The target was acylphosphatase.

Target sequence: MSFSGCSHLEARLSAKVFGEVQGVFFRAATVEEAVKLGVSGRVANADDGTVEVEAEGERDALESLLAWLHVGPPAARVEKVEFSWGACAGDFRGFHAEKTFGGRGPSP

Starting minibinder sequence: SKEERRRIESLVINNPKGALAWLKEQRRKAKDPEERSILMIAISIIQRGLKLGTPEEKRAFLEKHKRIIYQLIKAYMERKAALEAQ

A model of the two together, with the target as the first chain:
């Protein structure tokens, strides 16, 4: 457990985005939205065709991100978002797009 | 059902302010955190569409997103029914 970088007013959002959501610049658009909202975290494509998001920040900002994830960038067609709330752990510096599920190295 | 989905989607497209008012009233009454979250997401999407500049842009946005709005309303109603049945 770590609270480094978190105030007690901050939370954690975990989300999984279903639909026509890969290959549509979803990750890049999520980074842009997250930076605008001032939240930290990551977004990645998963092997099952979904987009996965982990984010930390103020609850109101995370709620705005969650609502945006139901819309996505223009080329996306979001069918469902599964999400859950948790305690902020201070796991992130900035907001990063990852190329692969759980990965660090981008795939080609 | 397909008929229920089409009816709710049509309501969102043809009377988005009415749909918004109904959702806000449900949110005011809801005590369950999950219900409140689902309602807030649906409200936020419709409001985003209504802030666009022209009626054509508003309609196009709501047409594109009517299915996800329907799914949120359905999820809310199912959650509400499950809580009342417990």
């Amino acid at each position: 457990m770590s609270f480094s970088g978190c105030s007690h007013l901050e939370a954690r959002l975990s989300a999984k985005v279903f639909g026509e959501v890969q290959g549509v610049f979803f990750r890049a658009a999520t980074v842009e939205e997250a930076v605008k909202l001032g939240v930290s975290g990551r977004v990645a494509n998963a092997d099952d065709g979904t987009v996965e998001v982990e984010a930390e920040g103020e609850r109101d900002a995370l709620e705005s991100l969650l609502a945006w994830l139901h819309v996505g960038p223009p080329a996306a067609r979001v069918e469902k978002v599964e999400f859950s709330w948790g305690a902020c752990a201070g796991d992130f510096r900035g907001f990063h797009a990852e190329k692969t599920f759980g990965g660090r190295g981008p795939s080609p | 059902s397909k008929e229920e989905r089409r009816r709710i989607e049509s309501l969102v497209i043809n009377n988005p302010k009415g749909a918004l008012a109904w959702l806000k009233e449900q949110r005011r009454k809801a005590k369950d955190p999950e219900e409140r979250s689902i309602l807030m997401i649906a409200i936020s999407i419709i409001q985003r569409g209504l802030k666009l500049g022209t009626p054509e842009e508003k309609r196009a946005f709501l047409e594109k997103h009517k299915r996800i709005i329907y799914q949120l309303i359905k999820a809310y109603m199912e959650r509400k029914a499950a809580l009342e049945a417990q």

Every structure and every effect on binding described here was predicted by computation rather than measured.

## Candidate 1: R48->M

The substitution R48->M, in helix 3 of the binder, increased predicted affinity over the starting design. Arginine had rested against target W68, and methionine kept that contact while also reaching target A67. A flexible, uncharged side chain probably suited this nonpolar stretch of target helix better than a charged one. M48 was carried forward.

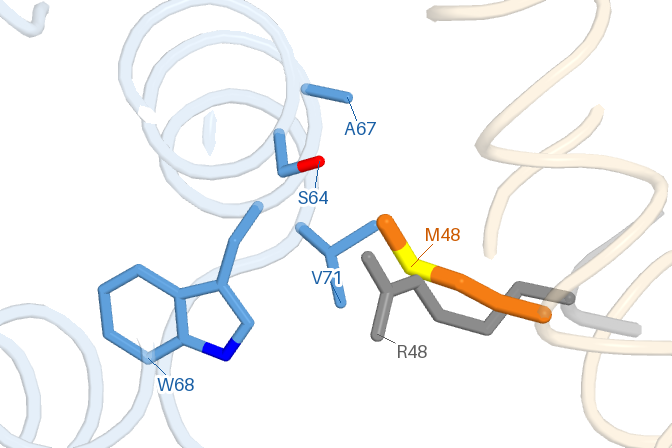
R48->M beside target S64, A67, W68 and V71, with the old side chain in gray, the new one in orange and target residues in blue. These views use one predicted model apiece and draw its polar contacts as dashes; only those that persist from model to model count as bonds in the text.

## Candidate 2: I41->Y

With I41->Y in binder helix 3, predicted affinity decreased sharply relative to the best design so far. Isoleucine had contacted target L66, H70 and F83. Tyrosine kept L66 but exchanged the others for target A67 and E63, forming a hydrogen bond to the latter.

Elsewhere, binder S37 gained a hydrogen bond to target E63 and binder I68 met target K80, while binder M48 lost target A67. The large ring may have been unable to fit where isoleucine sat, a cost that the new contacts did not offset. I41 was retained.

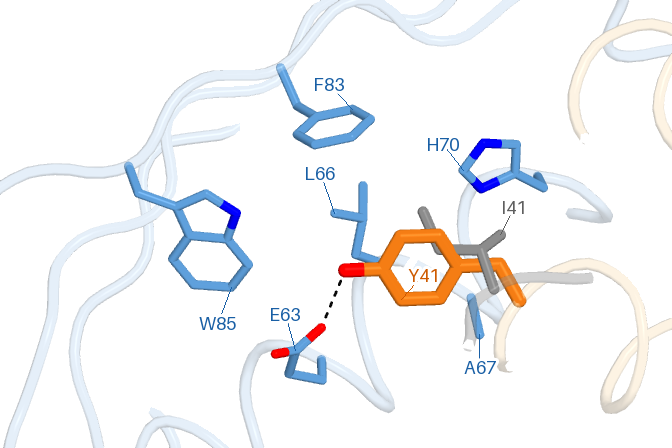
I41->Y among target E63, L66, A67, H70, F83 and W85.

## Candidate 3: I41->M

I41->M, at the same binder position, caused a large decrease in predicted affinity. Methionine preserved the contacts with target L66 and F83 and added A67, but lost H70. Hydrophobic character alone therefore seemed insufficient, and the compact, branched shape of isoleucine probably mattered. The substitution was dropped.

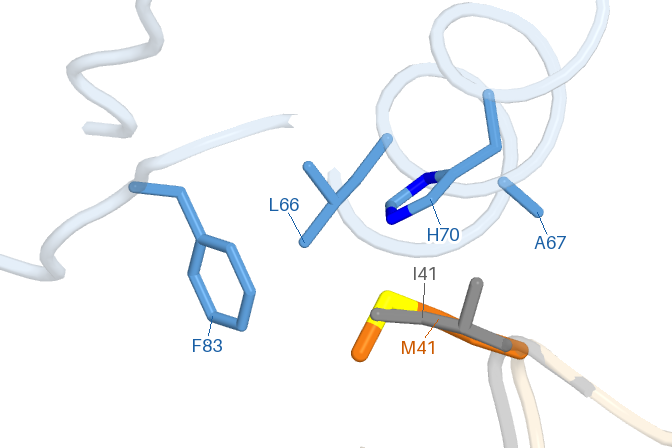
I41->M with target L66, A67, H70 and F83.

## Candidate 4: S37->M

Predicted affinity was essentially unchanged by S37->M in binder helix 3. Serine had only grazed target F83, whereas methionine lay against target E63, F83 and W85. The broader contact brought no clear benefit, possibly because holding a long, flexible side chain in place cost about as much as it gained. Serine stayed in the best design so far.

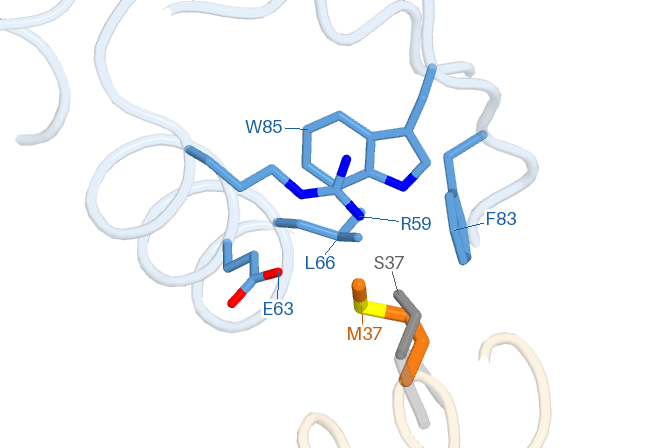
S37->M near target R59, E63, L66, F83 and W85.

## Candidate 5: M48->I

The binder helix 3 substitution M48->I decreased predicted affinity substantially. The contacts of methionine with target A67 and W68 disappeared, leaving isoleucine with only a marginal approach to target V71. Isoleucine is shorter and branches close to the backbone, so it probably lacked the reach that had brought both arginine and methionine to target W68. M48 was kept.

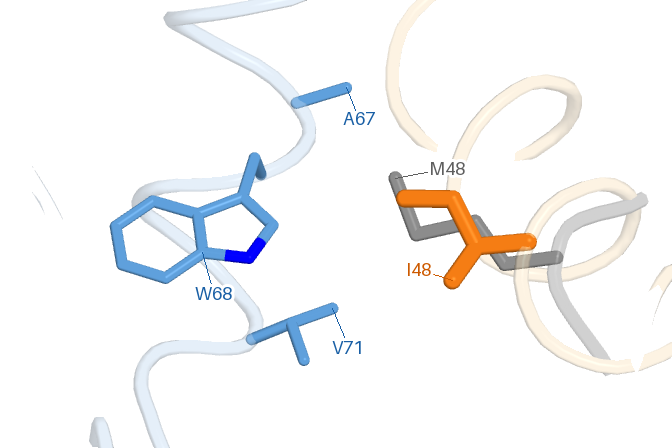
M48->I alongside target A67, W68 and V71.

## Candidate 6: S37->W

Introducing S37->W into binder helix 3 led to a steep decrease in predicted affinity. In place of serine's faint contact with target F83, tryptophan engaged target R59, F83 and W85. These added contacts did not explain the loss, although the rigid double ring may have been too bulky to sit there without strain. The substitution was not carried forward.

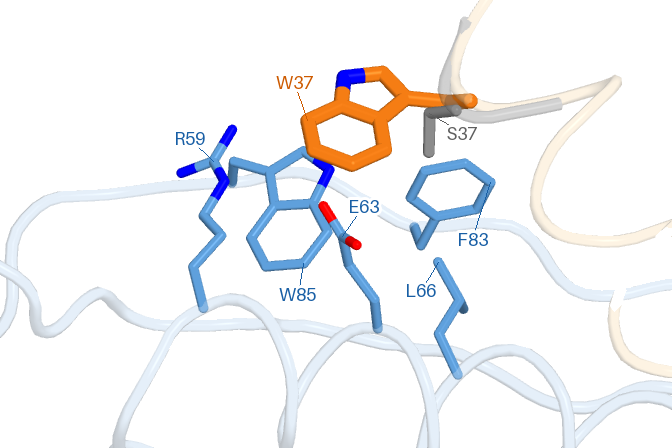
S37->W with target R59, E63, L66, F83 and W85.

## Candidate 7: H65->Y

In binder helix 4, H65->Y greatly decreased predicted affinity. Histidine had leaned on target V71, and tyrosine maintained that contact while adding a hydrogen bond to the backbone of the same residue. The contacts offered no clear reason for the result, but the longer side chain may have been hard to accommodate so close to the target helix. H65 remained.

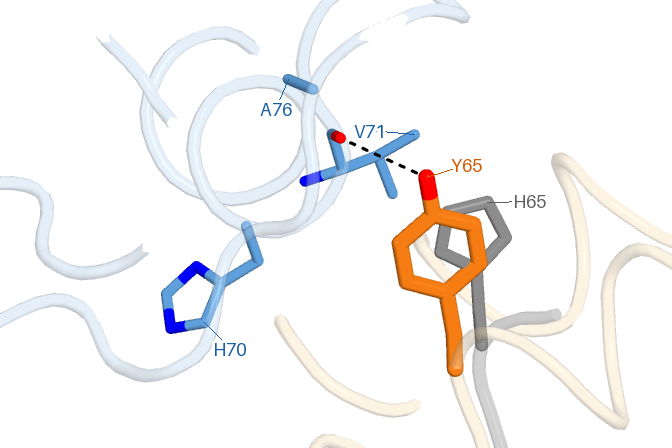
H65->Y next to target H70, V71 and A76.

## Candidate 8: K64->A

Predicted affinity decreased when K64->A was made in binder helix 4. Lysine had donated a hydrogen bond to the backbone of P74, in a target loop, whereas alanine made no lasting contact with the target. Loops often leave backbone carbonyls available to a long donor side chain, and losing such a bond was the likely cause. K64 was retained.

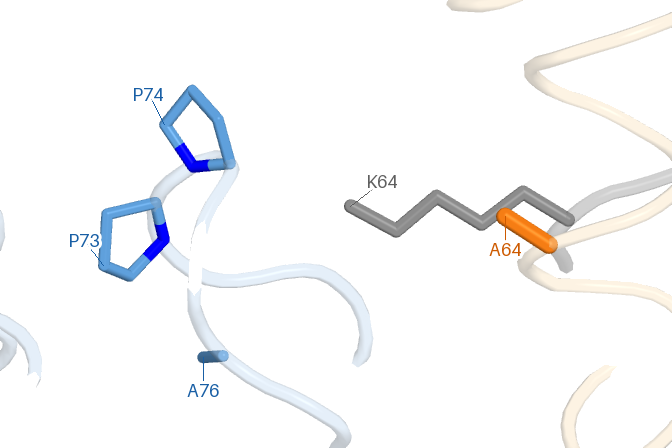
K64->A opposite target P73, P74 and A76.

## Candidate 9: M40->F

M40->F, in binder helix 3, produced an increase in predicted affinity. Methionine had scarcely reached target E63, while phenylalanine settled against it. Although glutamate ends in a charge, the inner part of its side chain is nonpolar, and the flat ring may have covered that portion more effectively. The candidate, carrying F40 and M48, became the best design so far.

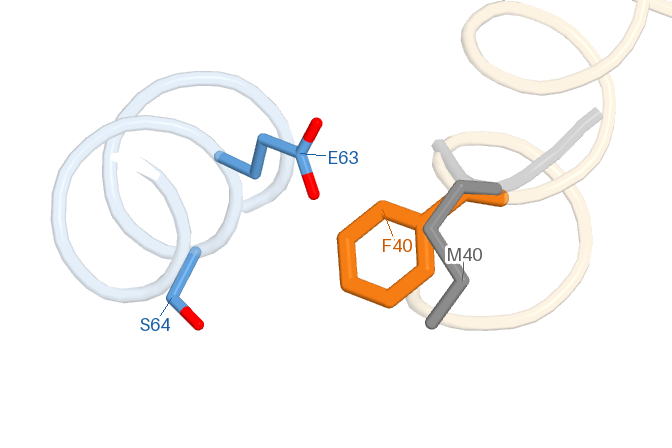
M40->F beside target E63 and S64.

## Candidate 10: I41->Q

After I41->Q in binder helix 3, predicted affinity decreased markedly. In the best design so far, isoleucine contacted target L66, A67, H70 and F83. Glutamine lost F83, kept the rest and formed a hydrogen bond to target H70, while binder S37 gained one to target E63.

Placing a polar amide in largely nonpolar surroundings probably cost more than those bonds returned. Together with the tyrosine and methionine results, this suggested that the site depended on both the shape and the hydrophobicity of isoleucine, which was kept.

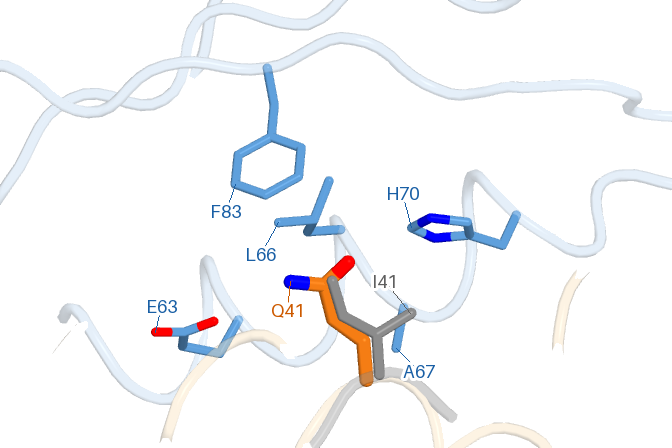
I41->Q among target E63, L66, A67, H70 and F83.

## Candidate 11: K64->A

The helix 4 substitution K64->A, now made in the binder carrying F40, again decreased predicted affinity. Here lysine had formed hydrogen bonds to the backbone of target P74 and A76, and alanine had no persistent target contact. The agreement between the two backgrounds supported a role for lysine in holding this loop. K64 stayed in place.

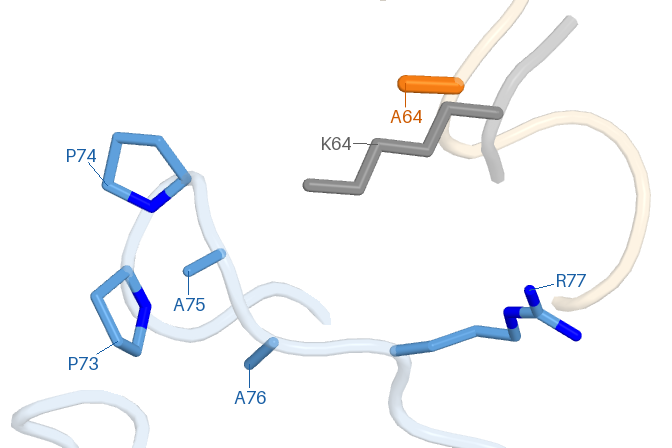
K64->A with target P73, P74, A75, A76 and R77.

## Candidate 12: P55->E

P55->E, in binder helix 4, left predicted affinity about where it had been. Neither proline nor glutamate made sustained contact with the target. The position's distance from the interface probably explained why so large a change in chemistry mattered so little. The best design so far kept P55.

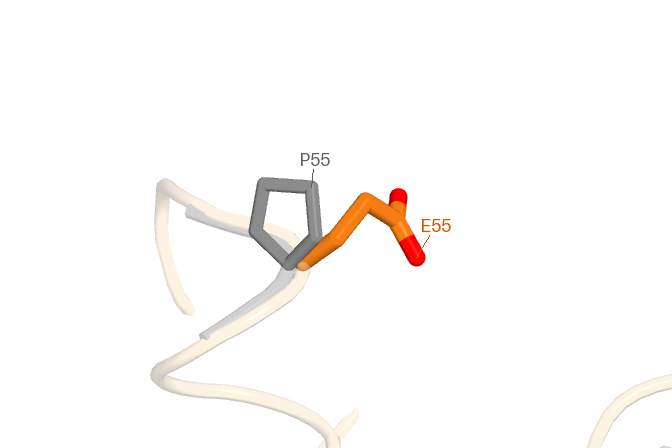
P55->E, with no target residue near enough to be shown.

## Candidate 13: I68->Y

For I68->Y in binder helix 4, the outcome was a large decrease in predicted affinity. Isoleucine had spanned H70 in the target helix and V78 in a target strand. The tyrosine variant could not be placed reliably on the target, so its contacts were unknown. Crowding by the larger ring was one possible explanation. I68 was retained.

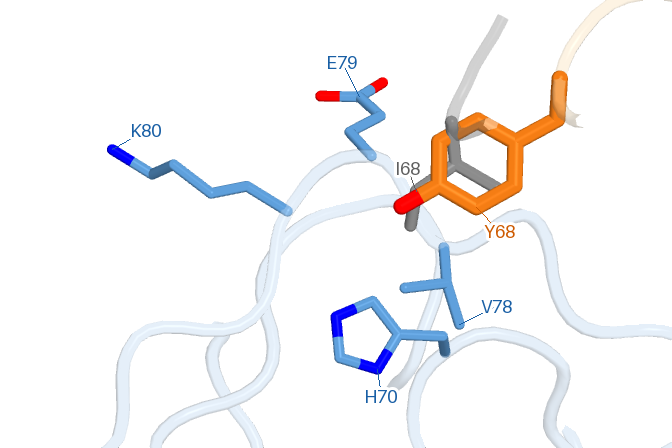
I68->Y near target H70, V78, E79 and K80.

## Candidate 14: S37->L

Predicted affinity increased with S37->L in binder helix 3. Where serine had merely brushed target F83, leucine contacted E63 and L66 on the target helix and F83 and W85 on the neighbouring strand. Binder I41 gave up its own contact with target F83.

Neither methionine nor tryptophan had engaged target L66 from this position, which suggested that the moderate size and forked end of leucine fitted the space better. L37 joined F40 and M48 in the best design so far.

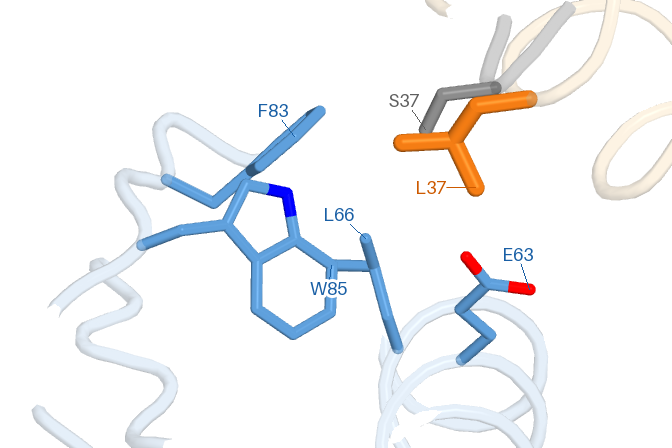
S37->L among target E63, L66, F83 and W85.

## Candidate 15: L37->P

L37->P, at the same binder position, sharply decreased predicted affinity. Leucine's contacts with target E63, L66, F83 and W85 were lost, and proline only skimmed target R59, although binder I41 regained target F83. Besides vacating this patch, proline may have disturbed helix 3, since it cannot donate a backbone hydrogen bond. L37 was kept.

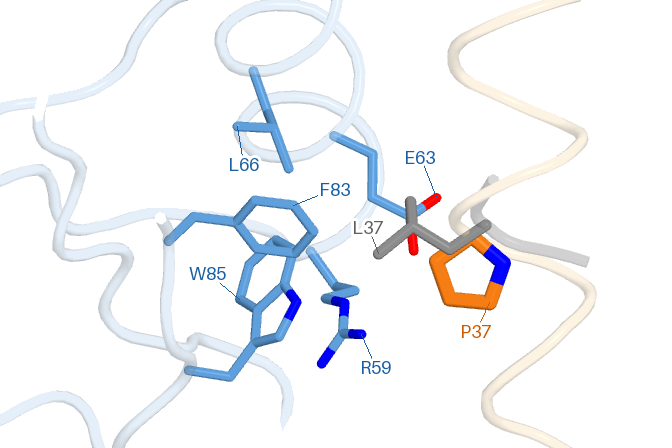
L37->P with target R59, E63, L66, F83 and W85.

## Candidate 16: L72->N

The binder helix 4 substitution L72->N made no appreciable difference to predicted affinity. Leucine had lain against target H70, and asparagine retained only a trace of that contact. The interaction probably contributed little, perhaps because binder I41, I45 and I68 also surrounded this histidine. L72 remained.

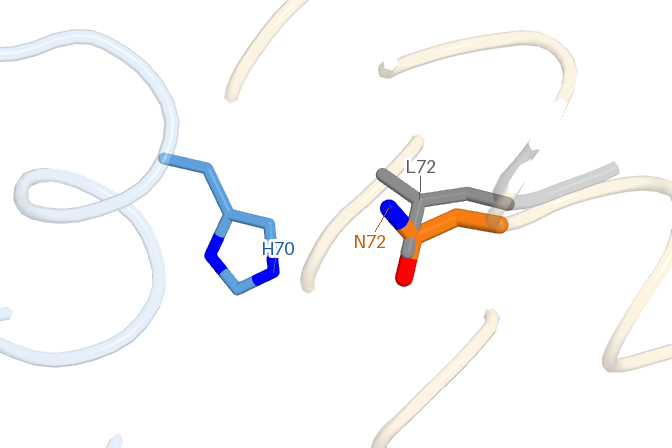
L72->N beside target H70.

## Final design and target preferences

Candidate 14 was the best design overall. It combined S37->L, M40->F and R48->M, its predicted affinity was far higher than that of the starting design, and its interface was modelled with confidence.

Final minibinder sequence: SKEERRRIESLVINNPKGALAWLKEQRRKAKDPEERLILFIAISIIQMGLKLGTPEEKRAFLEKHKRIIYQLIKAYMERKAALEAQ

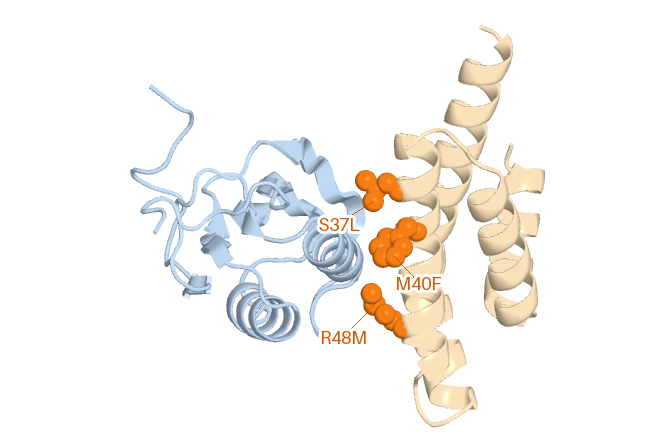
The whole final complex, with the target in pale blue, the binder in pale orange and the side chains that differ from the start as orange spheres.

The predictions favored a largely nonpolar binder face fitted to the target helix from E63 to V71 and to the adjoining strands. On binder helix 3, this meant a medium-sized leucine at position 37 against target E63, L66, F83 and W85, and an aromatic phenylalanine at 40 over target E63. Position 41 did best with a compact isoleucine against target L66, A67 and H70, and position 48 with a long, uncharged methionine, which in the final complex reached target A67, W68 and V71.

On binder helix 4, the predictions favored lysine at 64 as a hydrogen bond donor to the target backbone at P74 and A76, histidine at 65 against target V71, and isoleucine at 68 against target H70 and V78. Binder I45 and F61 also contacted target V71 but were never varied, while positions 55 and 72 tolerated the polar residues tried.

The changes to avoid in the binder, according to the predictions, were tyrosine at 41, 65 or 68, methionine or glutamine at 41, tryptophan or proline at 37, and shortening to isoleucine at 48 or alanine at 64. Extra contacts or hydrogen bonds did not by themselves raise predicted affinity, which appeared to depend more on matching the length and shape of each side chain to its site.